Substitutions in an antibody Fv directed at a predicted transcriptional regulator

The starting design was an antibody Fv that sat across helices and loops of its target, a predicted transcriptional regulator from the Terrabacteria group.

Target sequence: MQTSPTTQVKLGLRIKDLREERGLSQYACAPLLKVSRTYLADLECGRRNVSLARLASIAEGFGITLEELFKGL

Starting design: VH: QVQLQQSGPRLVRPSQTLSLTCAISGDSVSNEEMFGSWIRQSPSRGLEWLGRTGYKDGWYNDYAVSVKSRITVNPDTSRNQFTLQLNSVTPEDTALYYCARELDTYHSDYIDYWGQGTLVTVSS VL: QSALTQPASVSGSPGQSITISCTGTSSDIGYSVYVSWYQQHPDKAPKVLLYDVSNRPSGVSSRFSGSKSGNTASLTISGLQAEDQADYHCSSLTNSTEWVFGGGTKLTVL

Here is the predicted structure of the unmutated complex.
Amino acid sequence: MQTSPTTQVKLGLRIKDLREERGLSQYACAPLLKVSRTYLADLECGRRNVSLARLASIAEGFGITLEELFKGL
Amino acid sequence: QVQLQQSGPRLVRPSQTLSLTCAISGDSVSNEEMFGSWIRQSPSRGLEWLGRTGYKDGWYNDYAVSVKSRITVNPDTSRNQFTLQLNSVTPEDTALYYCARELDTYHSDYIDYWGQGTLVTVSS
Amino acid sequence: QSALTQPASVSGSPGQSITISCTGTSSDIGYSVYVSWYQQHPDKAPKVLLYDVSNRPSGVSSRFSGSKSGNTASLTISGLQAEDQADYHCSSLTNSTEWVFGGGTKLTVL
């Protein structure tokens, strides 16, 4: 359950940056990442402790590796 | 077909806890594509969303800022239900309370099924 | 006061079209494509008419349509019928993932 709140916030900001770099709204992005729209909003705000399976889905949706997803974390 | 059936007391004294239960049929409270939500309606405030419970990588809850300090929404997977508890009620909490299914999919977010409503009066 | 502003009432005659507005801020309507509309007849629970601004769930008449421009969402009811007399509520998902509702609009069919 407990990851560092700083890690969750950093991941959320990273995901937001990746989405905005591609010019995507949360609405357009959520299906790409195979997460619900509400989950994506919460995730970007650092409110979720994300499973490995969801991290893999997010990286796949952005077309990047898990290493790239965690860049700067 | 999804149906939501509410139960609970209709009269609550000030400072007590308002407790309501919502039973779901035709879906599961642990379905990752939905939340169990509570909404209330009063003449002075209209419809107010109060909070939700859902299963997304574990159970979690979101609560409206206006009631966050007093509210709890809990799932009961064994009975396929979810509950509302609102502490320290005042007459301002008098309202018609609805439970609802809130869809939360890749493709749609809205409240598609509502319970029948329970008018709760907070009075001495 | 609700976070979303709707007219208190609107009226129309059978066969006419009417539009109900719902105005918020950039942090609700302006932010969100998650705008929904609900119809509520007296003594009944609300029923969804539209979601994501303009999408109709199965079973909702094509007479109901929706749009959004800036911070204002609109519900249009064409071919007005007596059974359309009801309260109409807009709702939006904020960037903090709370649903907020308009104050509701009472539609009278003359």

Every structure and outcome here reflects a computed view of the interface, not a laboratory measurement. Binder residues are prefixed H: (heavy) or L: (light), target residues have no prefix, and numbering is sequential along each chain.

On the heavy side, CDR-H2 met Y39, R48, S51 and R54, while CDR-H3 covered P31 and the stretch around S36. The light chain lay against Q26, Y27, R37 and T38. Each round was compared with the reference, the best design up to that point.

Round 1 combined H:D57->P with L:N95->T. The CDR-H2 aspartate had hydrogen-bonded to Y39 and S51 and paired with R54; the CDR-L3 asparagine had no persistent contact. The pair made the Fv a poorer predicted binder than the reference. No reliable pose emerged, although proline could not have supplied the aspartate's polar bonds.

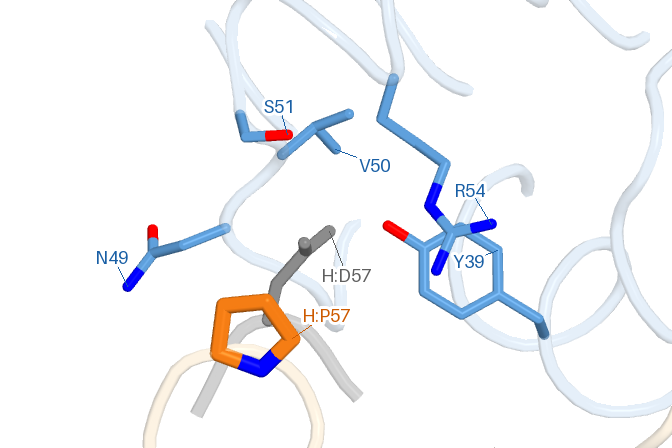
H:D57->P near Y39, S51 and R54, with the old side chain gray, the new one orange and target residues blue. Here and below, any dashes link polar atoms that lie close in one sampled model; the description keeps to bonds found in a majority of the models.

Round 2 made H:D109->S in CDR-H3, where the aspartate had only grazed T38. The predicted result was a large gain in binding, and the variant became the reference. Serine made no lasting contact, but L:S32 now met Y27 and the L:L93 backbone bonded to Y27 and R37, while L:Y31 lost its bond to Q26. Removing an unpartnered charge may have let the light chain settle differently.

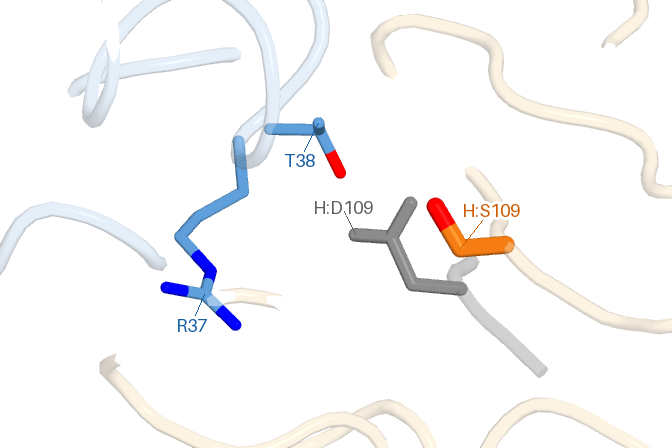
H:D109->S beside R37 and T38.

Round 3 introduced L:L93->K in CDR-L3, at the residue whose backbone bonded to Y27 and R37. Predicted affinity decreased sharply. The complex could not be placed with confidence, so repulsion between lysine and R37 remained only a possible cause.

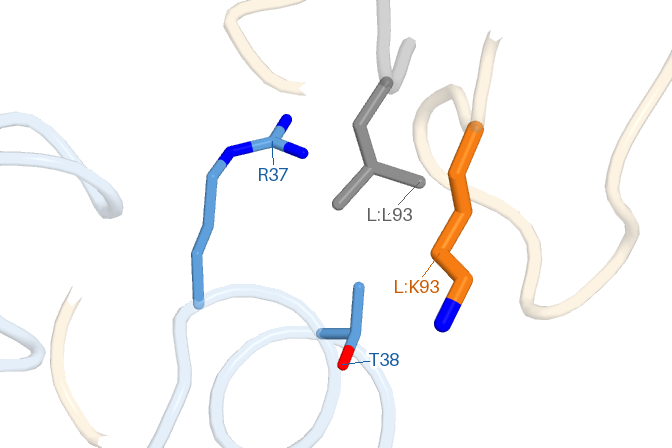
L:L93->K beside R37 and T38.

Round 4 paired H:Y60->E in CDR-H2 with L:S32->Y in CDR-L1. The original tyrosine had rested on R47 and R48, and the serine on Y27. Together the substitutions made a far poorer predicted binder, with no dependable pose. A complementary charge may have been no replacement for a ring against the arginines, but either change could have been responsible.

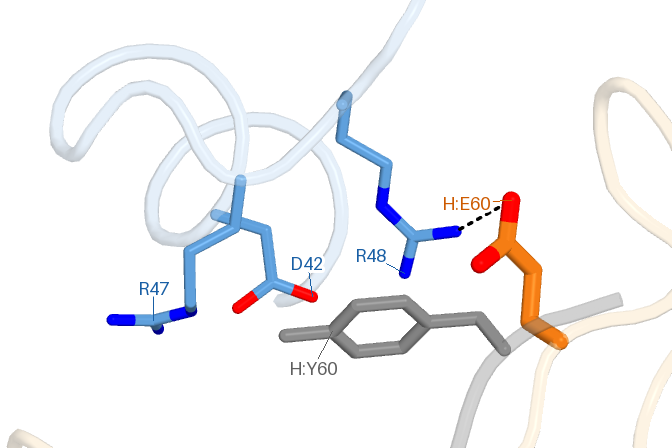
H:Y60->E with D42, R47 and R48.

Round 5 tested H:D57->Y and L:V33->A, replacing the aspartate that held Y39, S51 and R54 and a CDR-L1 valine lying against Y27. The result was a large loss in computed binding. The pose was uncertain, although losing a salt bridge and trimming a nonpolar contact were both plausible costs.

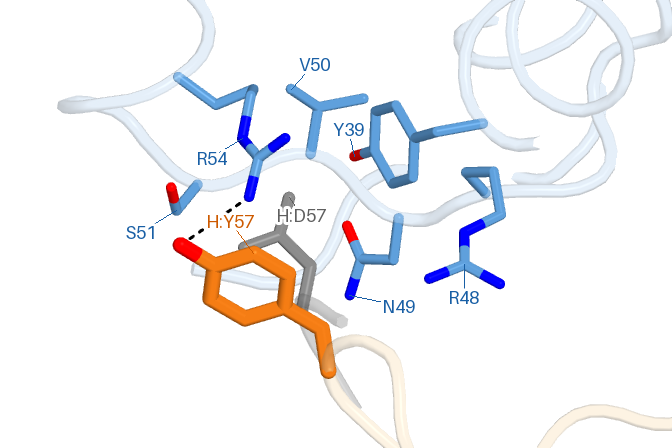
H:D57->Y with Y39, S51 and R54.

Round 6 combined H:K56->Y with L:S32->Y. The CDR-H2 lysine had lain along Y39 and bonded to R48 through its backbone; the serine had touched Y27. Modelled affinity decreased. H:Y56 contacted Y39 and R54, and L:Y32 met Y27, but CDR-L3 backbone bonds to Y27 and R37 disappeared. The larger rings may have displaced their neighbours.

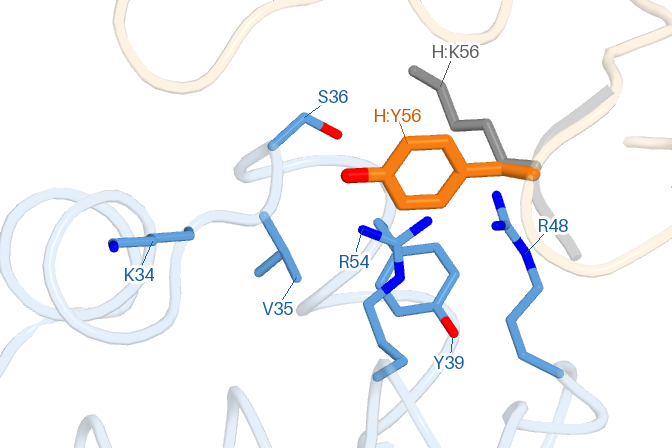
H:K56->Y with Y39, R48 and R54.

Round 7 joined L:S32->Y, beside Y27, to L:N95->I, where the asparagine's backbone had bonded to R37. These substitutions made the Fv a much poorer binder in the prediction. The tyrosine found no stable partner, the isoleucine only brushed Q26, R37 and A41, and L:L93 lost its bond to Y27. Added bulk possibly disturbed the seating of both loops.

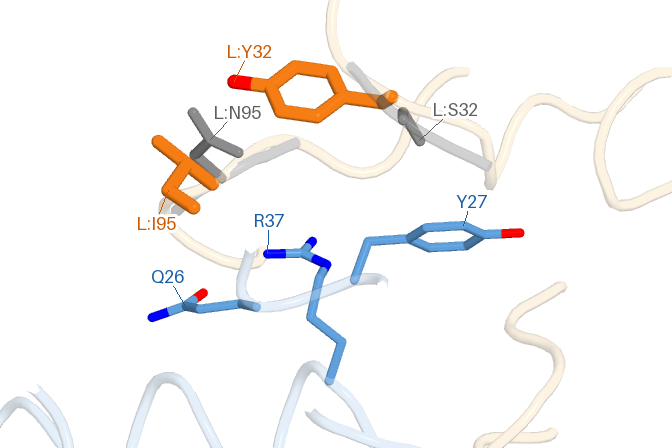
L:N95->I and L:S32->Y with Q26, Y27 and R37.

Round 8 made H:F35->Y in CDR-H1 and H:G58->D in CDR-H2. The phenylalanine had leaned on T38, and the glycine had scarcely reached R48. Predicted binding showed a gain, and both substitutions were carried forward. The tyrosine kept the packing and added hydrogen bonds to T38 and R48, while the aspartate formed a salt bridge with R48 and bonded to the N49 backbone. Both plausibly helped by satisfying polar groups, though their contributions were not separated.

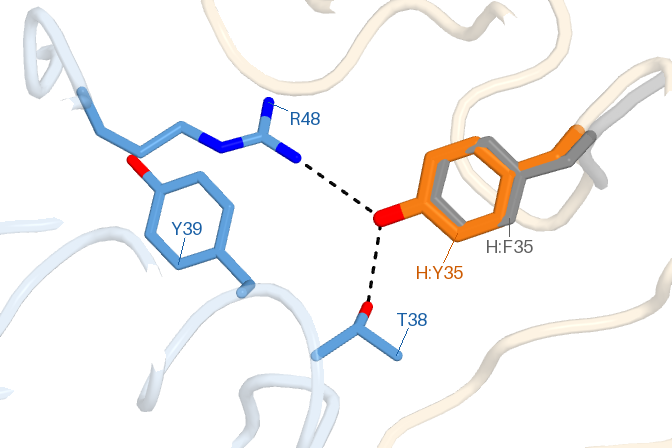
H:F35->Y with T38, Y39 and R48.

Round 9 tested L:N95->V. In the new reference, the asparagine hydrogen-bonded to Y27 and, through its backbone, to R37. Computed affinity roughly matched the reference, which was retained. Valine kept only the backbone bond, suggesting that the bond to Y27 contributed little.

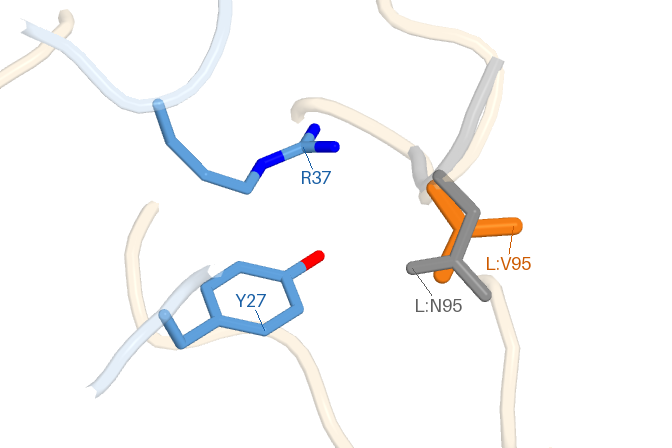
L:N95->V with Y27 and R37.

Round 10 combined H:Y60->S, H:Y106->K and L:Y34->F. H:Y60 had covered D42, R47 and R48; H:Y106, in CDR-H3, had covered P31, K34 and V35; and L:Y34, in CDR-L1, had touched Y27 and R37. The set made a far poorer predicted binder. Serine bonded to R48 and phenylalanine preserved its packing, but lysine missed P31 and H:D57 lost part of its hold on S51. Removal of the heavy-chain rings seemed the likelier cause.

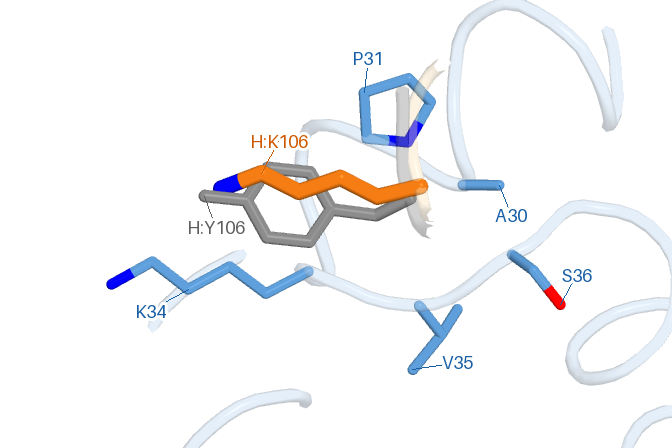
H:Y106->K with P31, K34 and V35.

Round 11 changed CDR-L3 through L:L93->Q, L:N95->Q and L:T97->N. The leucine backbone had bonded to Y27, the asparagine had bonded to Y27 and R37, and the threonine had rested on T38. The result was a gain in predicted binding, and all three entered the reference. L:Q93 hydrogen-bonded to R37, which L:Q95 hardly touched. L:N97 bonded to R37, D42 and the T38 backbone, and CDR-L1 gained bonds to Q26 and Y27. Amides both donate and accept hydrogen bonds, which probably suited this patch of mixed charge.

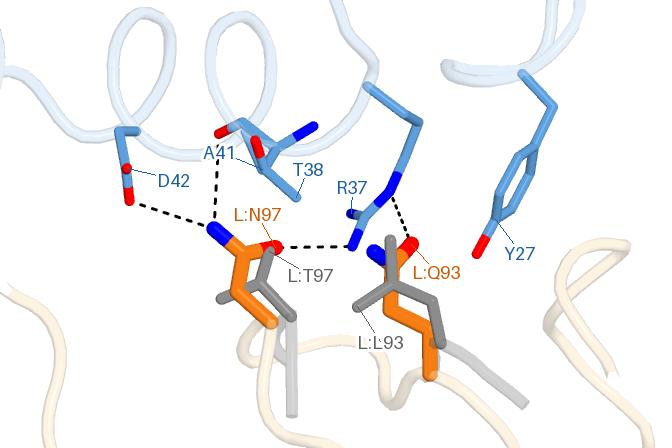
L:T97->N and L:L93->Q with Y27, R37, T38 and D42.

Round 12 introduced H:Y106->D and L:Q95->D, replacing the ring over P31, K34 and V35 and the glutamine at the edge of R37. Predicted affinity fell steeply. The aspartates kept similar contacts, but H:K56 and H:D58 lost their bonds to R48. Local contacts did not explain the loss, although a carboxylate may have been poorly suited to proline and valine.

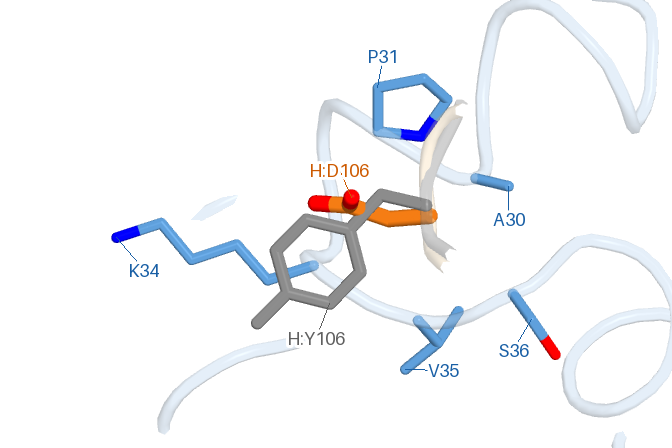
H:Y106->D with P31, K34 and V35.

Round 13 altered CDR-H2 with H:D57->T, H:D58->L and H:Y60->F. The aspartates had engaged Y39, S51, R54 and R48, and the tyrosine had bonded to R47 while lying across D42 and R48. These changes made a much poorer modelled binder. Threonine merely grazed Y39, leucine had no consistent contact, and phenylalanine retained only R48. Stripping the loop's polar network was the likely cause.

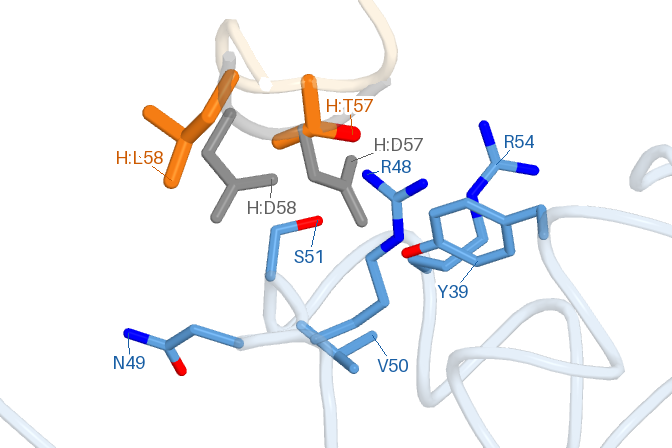
H:D57->T and H:D58->L with Y39, R48, S51 and R54.

Round 14 combined H:K56->E, H:D57->T and L:S32->Y. The lysine had met Y39 and R48, the aspartate had held Y39, S51 and R54, and the serine had bonded to Y27. Predicted binding showed a large loss. Glutamate took over the aspartate's partners, threonine moved to N49, and tyrosine lay on R37. The salt bridges from H:E32 to R54 and H:D58 to R48 vanished, suggesting a shifted fit that cost more than it recovered.

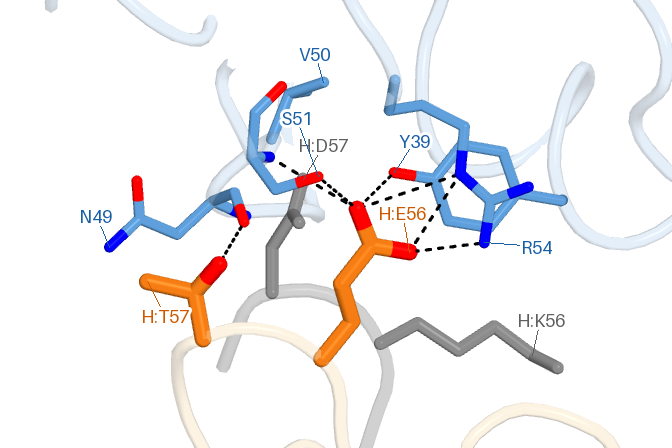
H:K56->E and H:D57->T with Y39, N49, S51 and R54, the old binder superposed on the new pose.

Round 15 made L:N97->L alone, removing the amide that bonded to R37, D42 and the T38 backbone. Expected affinity decreased. Leucine nestled against T38 and A41 but formed none of those bonds. Because the side chains are similar in size, the result pointed to a need for hydrogen bonding here.

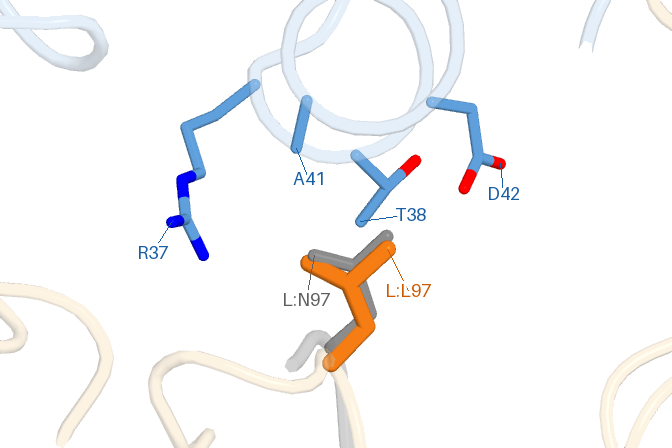
L:N97->L with R37, T38, A41 and D42.

Round 16 tested L:Y34->R at a tyrosine resting on Y27. The substitution made an approximately equivalent predicted binder and was not kept. Arginine also lay against Y27, so this contact apparently did not require an aromatic ring.

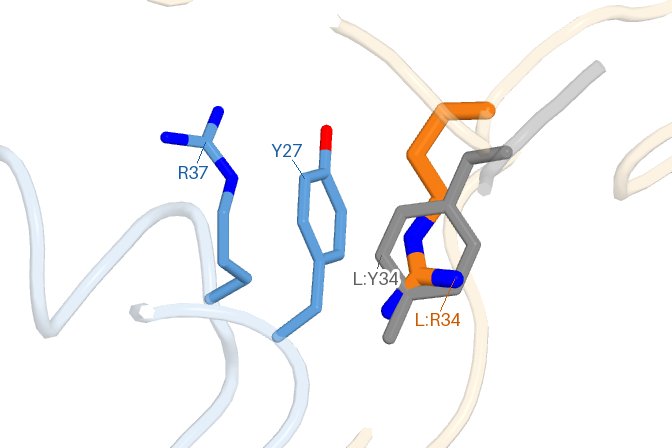
L:Y34->R with Y27 and R37.

Round 17 paired H:Y106->R, over P31, K34 and V35, with L:N97->D, at the amide linking R37, T38 and D42. The result was a large loss in modelled binding. Arginine gave up V35, while aspartate formed a salt bridge with R37 but sat close to the like charge of D42. That repulsion and the reduced packing may both have contributed.

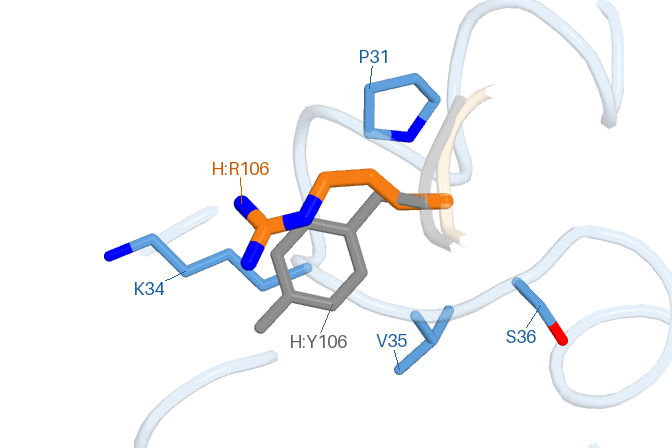
H:Y106->R with P31, K34 and V35.

Round 18 combined H:D58->L, at the salt bridge to R48, with H:Y106->W, at the ring covering P31, K34 and V35. Predicted affinity decreased greatly. Leucine touched N49 instead, and tryptophan kept K34 and V35, bonding to the K34 backbone but leaving P31. H:D57 and H:Y60 also lost bonds, so a loosened CDR-H2 may have mattered as much as the larger ring.

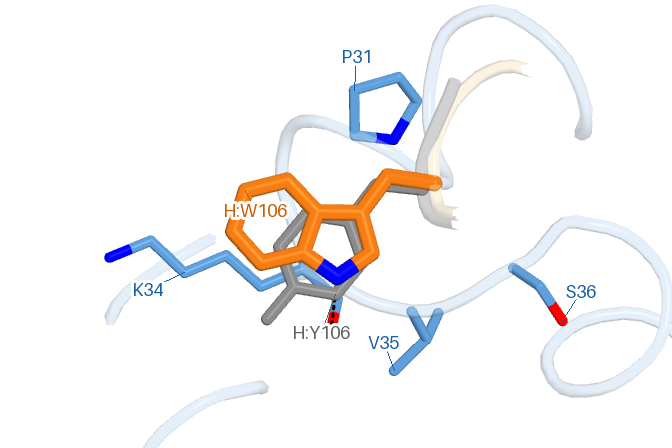
H:Y106->W with P31, K34 and V35.

The best design overall was the reference from round 11, carrying H:F35->Y, H:G58->D, H:D109->S, L:L93->Q, L:N95->Q and L:T97->N. It was predicted to bind far better than the start, and its interface was modelled with confidence.

Final design: VH: QVQLQQSGPRLVRPSQTLSLTCAISGDSVSNEEMYGSWIRQSPSRGLEWLGRTGYKDDWYNDYAVSVKSRITVNPDTSRNQFTLQLNSVTPEDTALYYCARELDTYHSSYIDYWGQGTLVTVSS VL: QSALTQPASVSGSPGQSITISCTGTSSDIGYSVYVSWYQQHPDKAPKVLLYDVSNRPSGVSSRFSGSKSGNTASLTISGLQAEDQADYHCSSQTQSNEWVFGGGTKLTVL

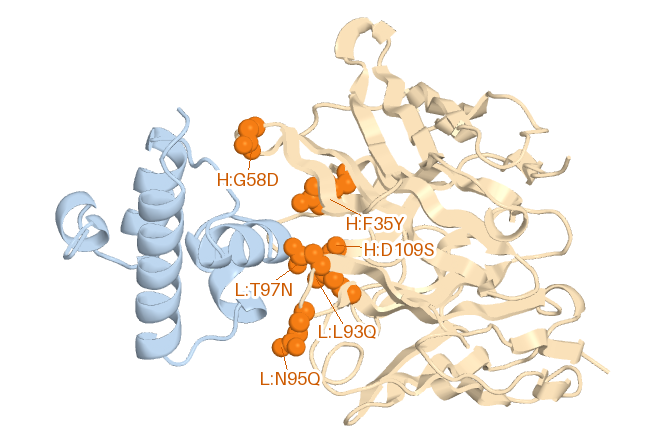
The final complex, with the target pale blue, the binder pale orange and side chains that differ from the start as orange spheres.

On the heavy chain, the predictions favored acids facing the target's basic surface, with H:E32 and H:D57 at R54 and H:D58 at R48. They also favored tyrosines at H:35 against T38 and R48, at H:60 along R47 and R48, and at H:106 over P31, K34 and V35. Every variant that replaced H:K56, H:D57, H:D58, H:Y60 or H:Y106 fared worse, although none changed one of them alone. H:D104 bonded to S36 and T38 but was not varied. The clearest isolated gain came from a small neutral residue in place of aspartate at H:109.

On the light chain, the predictions favored neutral hydrogen-bonding side chains around R37 and D42, namely L:Q93 and L:N97, with a small serine at L:32 beside Y27. Valine was tolerated at L:95 and arginine at L:34. They argued against lysine at L:93 and leucine at L:97 and, from combined substitutions only, against tyrosine at L:32 and an acid at L:97 next to D42.